# Redesigning a minibinder for a YCII-related protein

The target is a YCII-related domain-containing protein from Streptococcus gallolyticus.

Target sequence: MFTMDVVIKNHLIPDDKRDELFEKHAQWVQENYDSGAFLLMGPYTTKEMTGLIIGQADSKVAIEAIAQADAFYPDYADYVINEFNINKINPKIAEIK

Starting binder sequence: SLKTYTKEELEEVLEEAQEIIDEYEQNPNLSDEEKDELEQLKQVVKQLKKAARALARRNGMKLEEFLVMYYYVQLKVLVKKIKKKRAQ

Co-folded model of the target and the binder:
Amino acid sequence: MFTMDVVIKNHLIPDDKRDELFEKHAQWVQENYDSGAFLLMGPYTTKEMTGLIIGQADSKVAIEAIAQADAFYPDYADYVINEFNINKINPKIAEIK
Amino acid sequence: SLKTYTKEELEEVLEEAQEIIDEYEQNPNLSDEEKDELEQLKQVVKQLKKAARALARRNGMKLEEFLVMYYYVQLKVLVKKIKKKRAQ
């Protein structure tokens, strides 16, 4: 299991590329949702340009490969990755909607 | 600085998403994949509308601008994926 903060460097993104890069980034999120690698994700409500991903992968190398596939990699975002072990899962997580 | 949408584009993607939601909710035989798509659409539409209302109240706070852009782009990608799949 891992957490990943995607810290987008919006000030470095060229104006003429911004729409394309954000669309490709959203496609990357959707693809990893569909594969089951990303389990819970969304933007922070207290920080600009930063999103949280909680996901799963087989190794640190696999997690890094996922991050490197994002259109913002390497120039337009930082990826802060922390691996963790699950201690508890509250089944109420499925009811948060 | 966040130039991912116009007001008209935001309204259009919300209308497209709502049309799919309405069609799915009227279908008693949704697949598991279609049920998941419906849940994704409803969640993103809910958050986009919430962020847009917050932005309108507070005259372009940077955080709310980011949230609207984030959810708009996510919804646009999701709607495109569903429409492409349904056109096959």
């Amino acid at each position: 299991m891992f957490t990943m903060d995607v810290v987008i460097k919006n000030h470095l993104i060229p104006d003429d590329k911004r729409d394309e890069l954000f669309e490709k980034h959203a496609q990357w999120v959707q693809e990893n949702y569909d594969s089951g690698a990303f389990l819970l994700m969304g933007p922070y409500t207290t920080k600009e340009m930063t999103g949280l991903i909680i996901g799963q992968a087989d190794s640190k190398v696999a997690i890094e490969a996922i991050a490197q596939a994002d259109a913002f990699y390497p120039d337009y975002a930082d990826y802060v990755i922390n691996e963790f072990n699950i201690n508890k899962i509250n089944p109420k997580i499925a009811e948060i909607k | 600085s966040l130039k991912t949408y116009t007001k008209e584009e935001l309204e259009e993607v919300l209308e497209e998403a709502q049309e799919i939601i309405d069609e799915y909710e009227q279908n008693p035989n949704l697949s598991d994949e279609e049920k998941d798509e419906l849940e994704q659409l409803k969640q993103v539409v809910k958050q986009l509308k919430k962020a847009a209302r917050a932005l309108a109240r507070r005259n372009g706070m940077k955080l709310e601008e980011f949230l609207v852009m984030y959810y708009y782009v996510q919804l646009k990608v999701l709607v495109k994926k569903i429409k492409k799949k349904r056109a096959q």

All structures and binding outcomes here come from computation, and none is an experimental measurement.

## The binder's helices and N-terminal loop

Variant 1. The starting binder has no reliable pose on the target, so Gln40, in its second helix, has no known partner. What does Gln40Lys do?

Prediction: The added positive charge is harmful. The binder still has no dependable placement, so contacts cannot explain the loss.

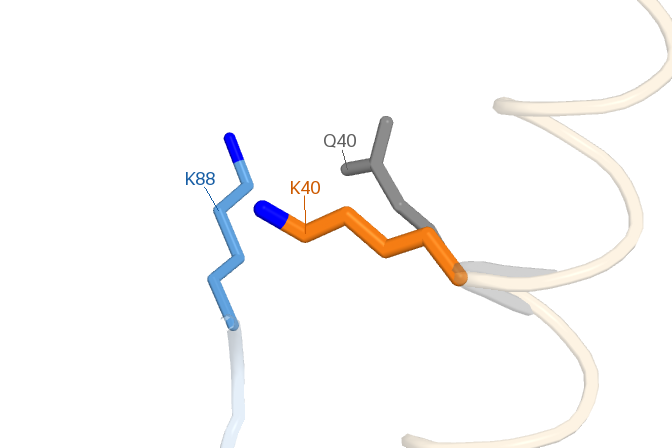
Gln40Lys near target Lys88, with the old binder laid onto the new pose, the old side chain gray, the new one orange and target residues blue. Each close-up shows one of several predicted models, with close polar atoms joined by dashes; the description keeps to bonds found in a majority of the models.

Variant 2. Neither Asp36 in the binder's second helix nor Leu63 in its third has an assignable contact. How does Asp36Phe with Leu63Gln fare?

Prediction: The pair makes no appreciable difference. The pose remains uncertain, and the starting design stays the running best.

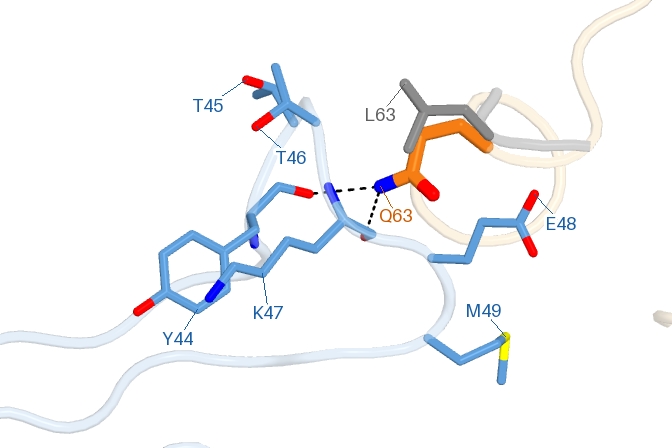
Leu63Gln beside the target stretch from Tyr44 to Met49.

Variant 3. Binder Thr4, in the N-terminal loop, and Glu39, in the second helix, also lack known partners. What follows from Thr4Val and Glu39Gly?

Prediction: Removing both polar groups is harmless but brings no gain, and it is not kept. Without a settled pose, this says little about either site.

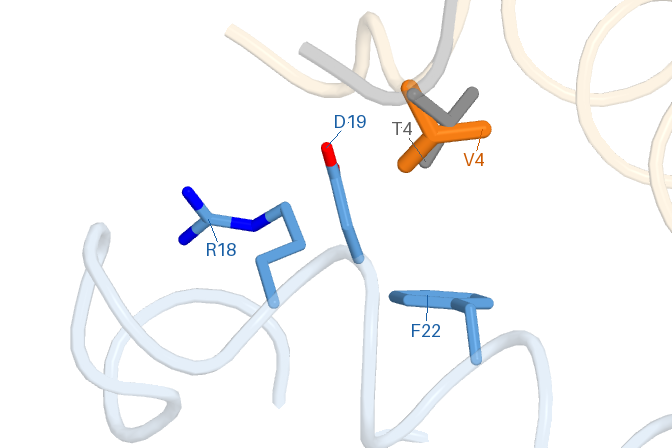
Thr4Val with target Arg18, Asp19 and Phe22.

Variant 4. Leu63 and Phe66 lie about a turn apart on the binder's third helix, with no defined contacts. What happens with Leu63Val and Phe66Tyr?

Prediction: A gain results, and this becomes the running best. A credible pose appears, with Val63 against target Thr45 and Glu48. Tyr66 lies against target Pro43, Glu48, Met49 and Thr50 and hydrogen-bonds to the Thr50 backbone. Its hydroxyl may help fix the helix in place, though either mutation could contribute.

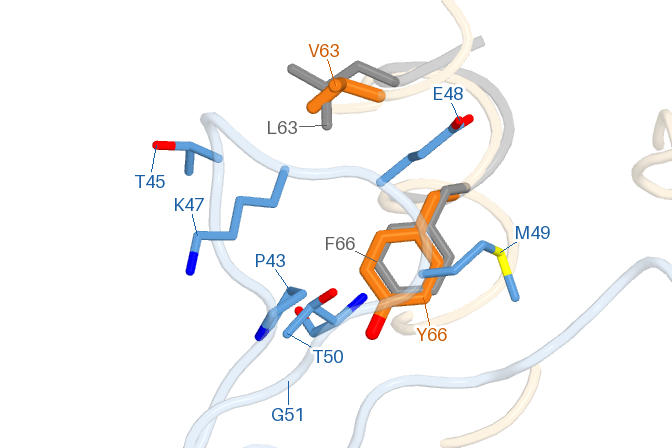
Phe66Tyr and Leu63Val among target Pro43, Thr45, Glu48, Met49 and Thr50.

Variant 5. Binder Tyr66 makes that backbone bond, while Leu78, farther along the helix, only grazes target Gln30. What is the effect of Tyr66Phe plus Leu78Glu?

Prediction: The loss is large, and the pose becomes unreliable again. The missing hydroxyl, the charge replacing a hydrophobic residue, or both may be responsible.

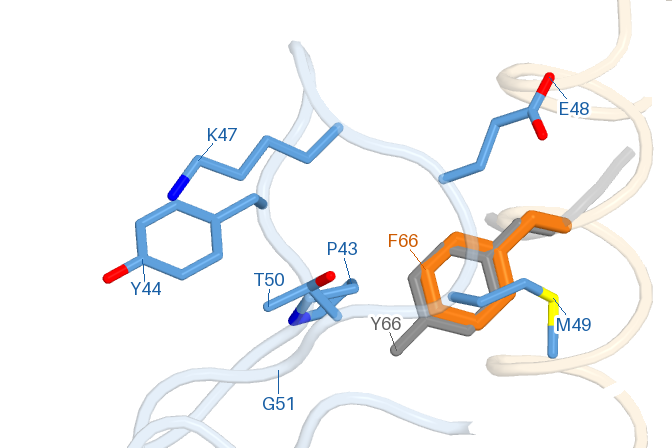
Tyr66Phe with target Pro43, Glu48, Met49, Thr50 and Gly51.

## Around the target's Gln30 and Tyr33

Variant 6. In the running best, binder Gln40 hydrogen-bonds to target Gln30 and rests on Tyr33. How does the similarly shaped Gln40Glu compare?

Prediction: It is very harmful, leaving no trustworthy pose. Glutamate lacks the amide's hydrogen-bond donor and brings negative charge toward target Asp34. Since lysine also gave a predicted loss, this site probably prefers a neutral amide.

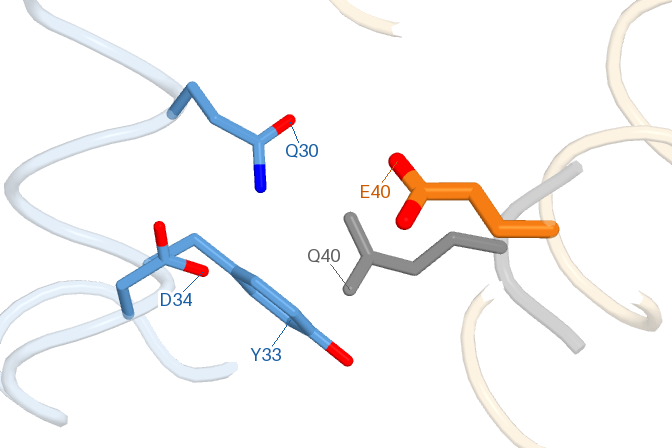
Gln40Glu facing target Gln30, Tyr33 and Asp34.

Variant 7. Binder Lys3 forms a salt bridge with target Asp19, and Gln40 meets target Gln30 and Tyr33. What do Lys3Arg and Gln40Val do together?

Prediction: They give a loss, and the placement is again uncertain. Arginine keeps the charge, whereas valine's side chain cannot hydrogen-bond. That makes position 40 the likelier cause, although this variant does not isolate it.

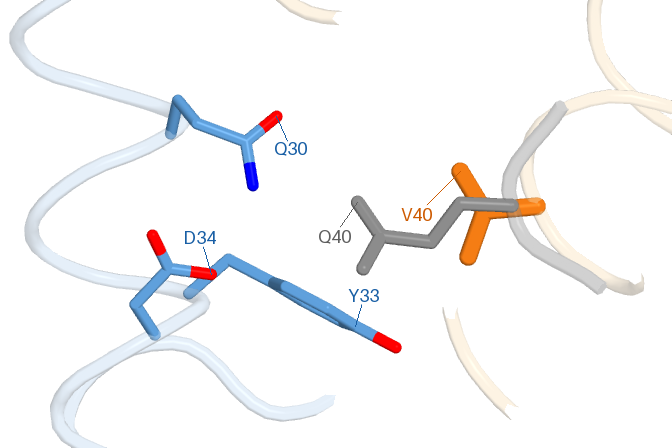
Gln40Val facing target Gln30, Tyr33 and Asp34.

Variant 8. Binder Leu78 makes only glancing contact with target Gln30. What comes of Leu78Ile?

Prediction: The swap is harmless, with no gain, so leucine stays. Ile78 touches Gln30 just as lightly, while binder Gln74 loses contact with target Ala26. This peripheral position appears to accept either isomer.

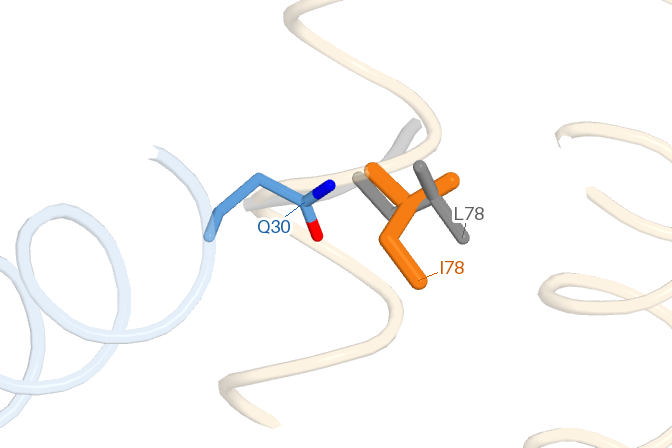
Leu78Ile next to target Gln30.

## The third helix, from the target's Thr45 loop to Ala26

Variant 9. Binder Val63 sits against Thr45 and Glu48 in a target loop. How does the polar Val63Asn perform?

Prediction: It is helpful and becomes the running best. Asn63 hydrogen-bonds to the target's Thr45 backbone, and binder Tyr66 now bonds to the backbone of target Gly51. Binder Lys62 and Tyr66 stop packing against target Glu48, and binder Met69 leaves target Met49. Satisfying the loop's backbone seems to outweigh that lost packing.

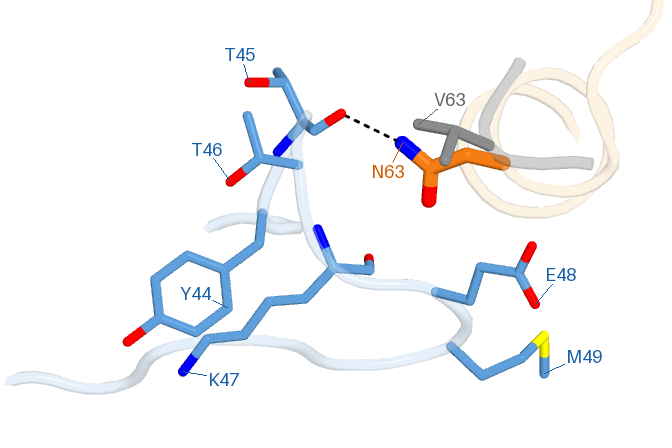
Val63Asn alongside the target loop from Tyr44 to Met49.

Variant 10. Binder Tyr66 touches target Pro43, Met49 and Thr50 and bonds to the Gly51 backbone. What does Tyr66Phe do alone?

Prediction: A loss follows. Phe66 keeps the same packing partners but cannot make the hydrogen bond, and binder Gln74 slips off target Ala26 and Val29. Only the hydroxyl differs, so it probably helps seat the helix in this design.

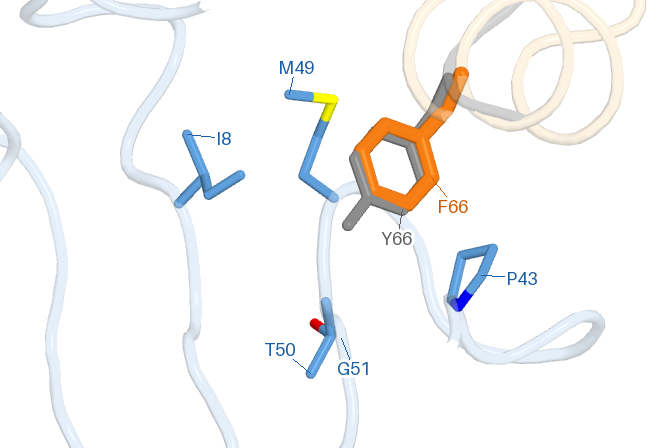
Tyr66Phe amid target Ile8, Pro43, Met49, Thr50 and Gly51.

Variant 11. Binder Met69 leans on target Phe22, and Gln74 on target Ala26 and Val29. What is the result of Met69Tyr with Gln74Met?

Prediction: The combination brings a gain and is the new running best. Tyr69 retains Phe22 and adds a hydrogen bond to target Asp19, while Met74 covers Ala26 and Val29 with a more hydrophobic side chain. Either could explain the gain. It comes even though binder Tyr66 loses target Thr50 and its bond to Gly51, and binder Tyr70 leaves target Gly42.

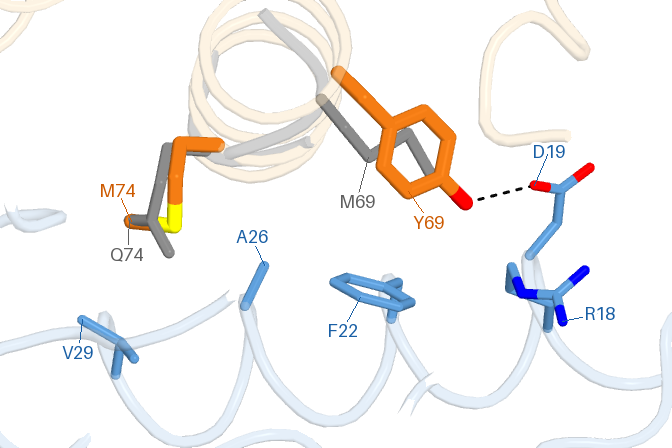
Gln74Met and Met69Tyr with target Asp19, Phe22, Ala26 and Val29.

Variant 12. Binder Asn63 still bonds to the target's Thr45 backbone. How does Asn63Val fare in this newer setting?

Prediction: Returning to valine is harmful. Val63 packs against Thr45 and binder Tyr66 regains target Glu48, but the backbone bond is gone. Both directions of this swap suggest that the loop rewards a hydrogen-bonding partner more than a nonpolar one.

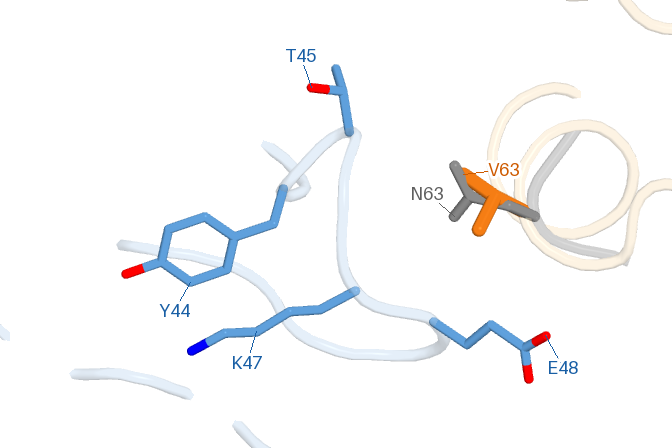
Asn63Val near target Tyr44, Thr45, Lys47 and Glu48.

## Around the target's Asp19, Phe22 and Glu48

Variant 13. Binder Thr4 touches and hydrogen-bonds to target Asp19, while Lys62 brushes target Glu48. What happens with Thr4Ile and Lys62Arg?

Prediction: Together they cause a large loss. Ile4 lies against target Arg18 and Asp19 without a hydrogen bond, and Arg62 remains marginal to Glu48. A hydrocarbon replacing a carboxylate's polar partner is a plausible cause, but arginine's part cannot be excluded.

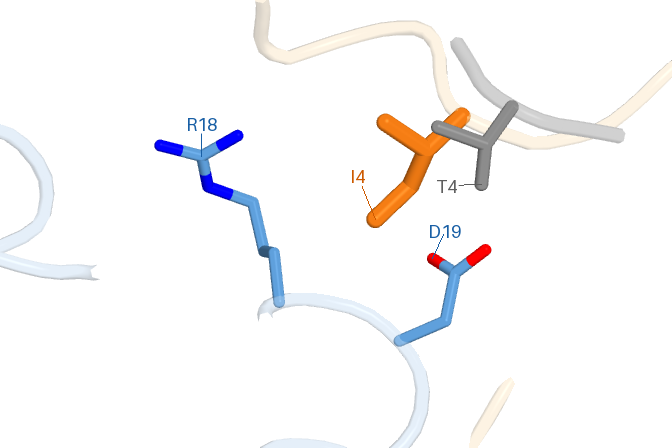
Thr4Ile beside target Arg18 and Asp19.

Variant 14. Glu64, on the binder's third helix, has no lasting contact with the target. What does shortening it through Glu64Asp do?

Prediction: The change is helpful and joins the running best. Asp64 has no steady partner either, but binder Tyr66 trades target Pro43 for Phe22. The effect may be indirect, as the contacts offer no clear explanation.

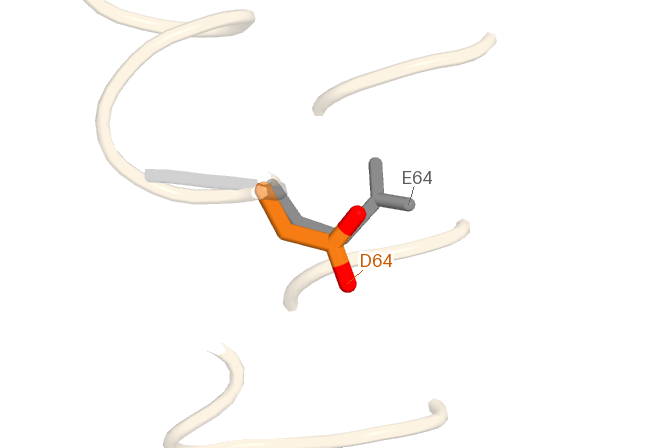
Glu64Asp, with no target residue near enough to be drawn.

Variant 15. Binder Thr4 bonds to target Asp19, and Met74 covers target Ala26 and Val29. How do Thr4His and Met74Asn compare?

Prediction: The pair is very harmful. His4 preserves the bond and packing with Asp19, but Asn74 scarcely reaches Ala26 and loses Val29. Binder Tyr66 also leaves target Phe22, while binder Tyr70 regains target Gly42. The short, polar Asn74 probably leaves a hydrophobic patch uncovered, though histidine may share the blame.

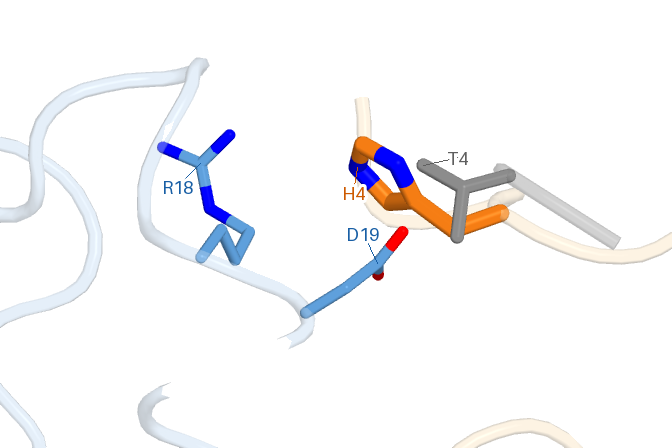
Thr4His beside target Arg18 and Asp19.

Variant 16. Binder Asn63 bonds to the target's Thr45 backbone and now also touches Glu48. What does Asn63Asp do?

Prediction: It produces a loss. The backbone bond disappears and Asp63 lies close to the like-charged Glu48, although binder Val73 picks up target Phe22. Repulsion and the missing amide donor probably both count against aspartate.

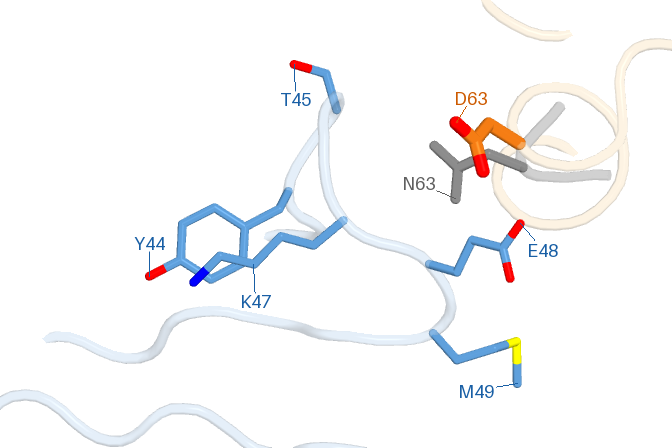
Asn63Asp by target Tyr44, Thr45, Lys47, Glu48 and Met49.

Variant 17. Binder Glu39 forms a salt bridge with target Lys97, and Tyr66 nestles against target Ile8, Phe22 and Met49. What follows from Glu39Ala with Tyr66Val?

Prediction: The outcome is a large loss. Ala39 has no stable partner, Val66 reaches only Met49, and binder Lys46 loses its hydrogen bond to the target's Lys97 backbone. Both sites seem weakened, and their shares cannot be separated.

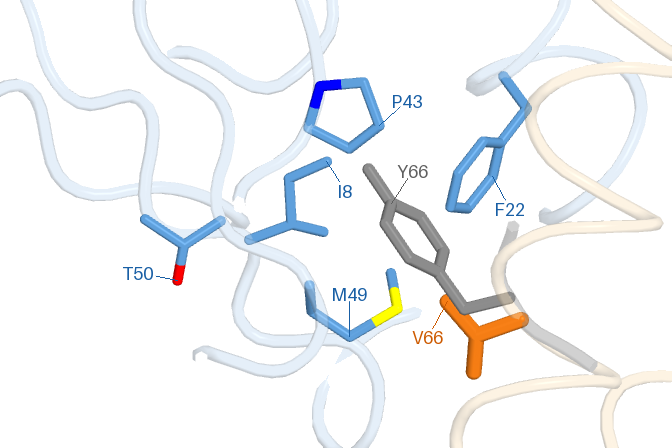
Tyr66Val with target Ile8, Phe22, Pro43, Met49 and Thr50.

## The whole interface

The best design overall is variant 14, which carries Leu63Asn, Glu64Asp, Phe66Tyr, Met69Tyr and Gln74Met. It shows a large predicted gain over the start, and its interface is modelled with confidence.

Final binder sequence: SLKTYTKEELEEVLEEAQEIIDEYEQNPNLSDEEKDELEQLKQVVKQLKKAARALARRNGMKNDEYLVYYYYVMLKVLVKKIKKKRAQ

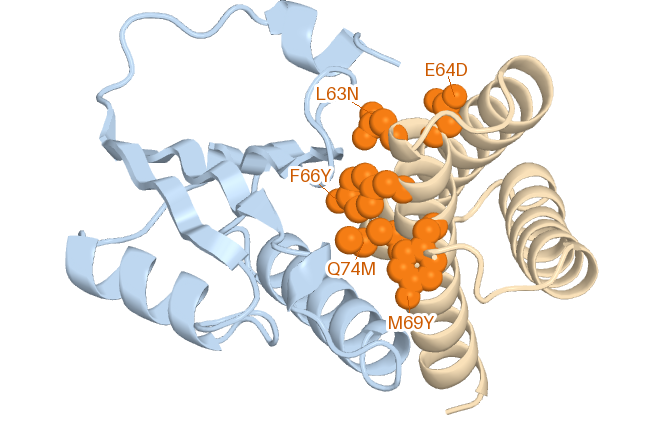
The final complex, with the target pale blue, the binder pale orange and the side chains that differ from the start as orange spheres.

The predictions favor a binder whose third helix lays aromatic and hydrophobic side chains across the target. Tyr66 meets target Ile8, Phe22 and Met49, and Tyr69 spans target Phe22 and Asp19. Met74 covers target Ala26 and Val29, while Leu67, Tyr70 and Tyr71 gather on target Pro43. Of these, only the preference for tyrosine over phenylalanine at 66 is tested alone, in a design where its hydroxyl made a bond that the final model lacks.

Around that core, the predictions favor neutral amides at binder positions 63, for the target's Thr45 backbone, and 40, for target Gln30 and Tyr33. They also favor aspartate over glutamate at 64, for unclear reasons. Paired mutations give weaker support for keeping binder Thr4 at target Asp19 and binder Glu39 at target Lys97. The model's salt bridges from binder Lys80 to target Glu23 and binder Lys81 to target Asp34 are untested.

The predictions argue against a charge at binder position 40 and against valine or aspartate at 63. Less directly, they discourage isoleucine at 4 and short side chains at 66 and 74, where reaching the target's hydrophobic surface appears to matter.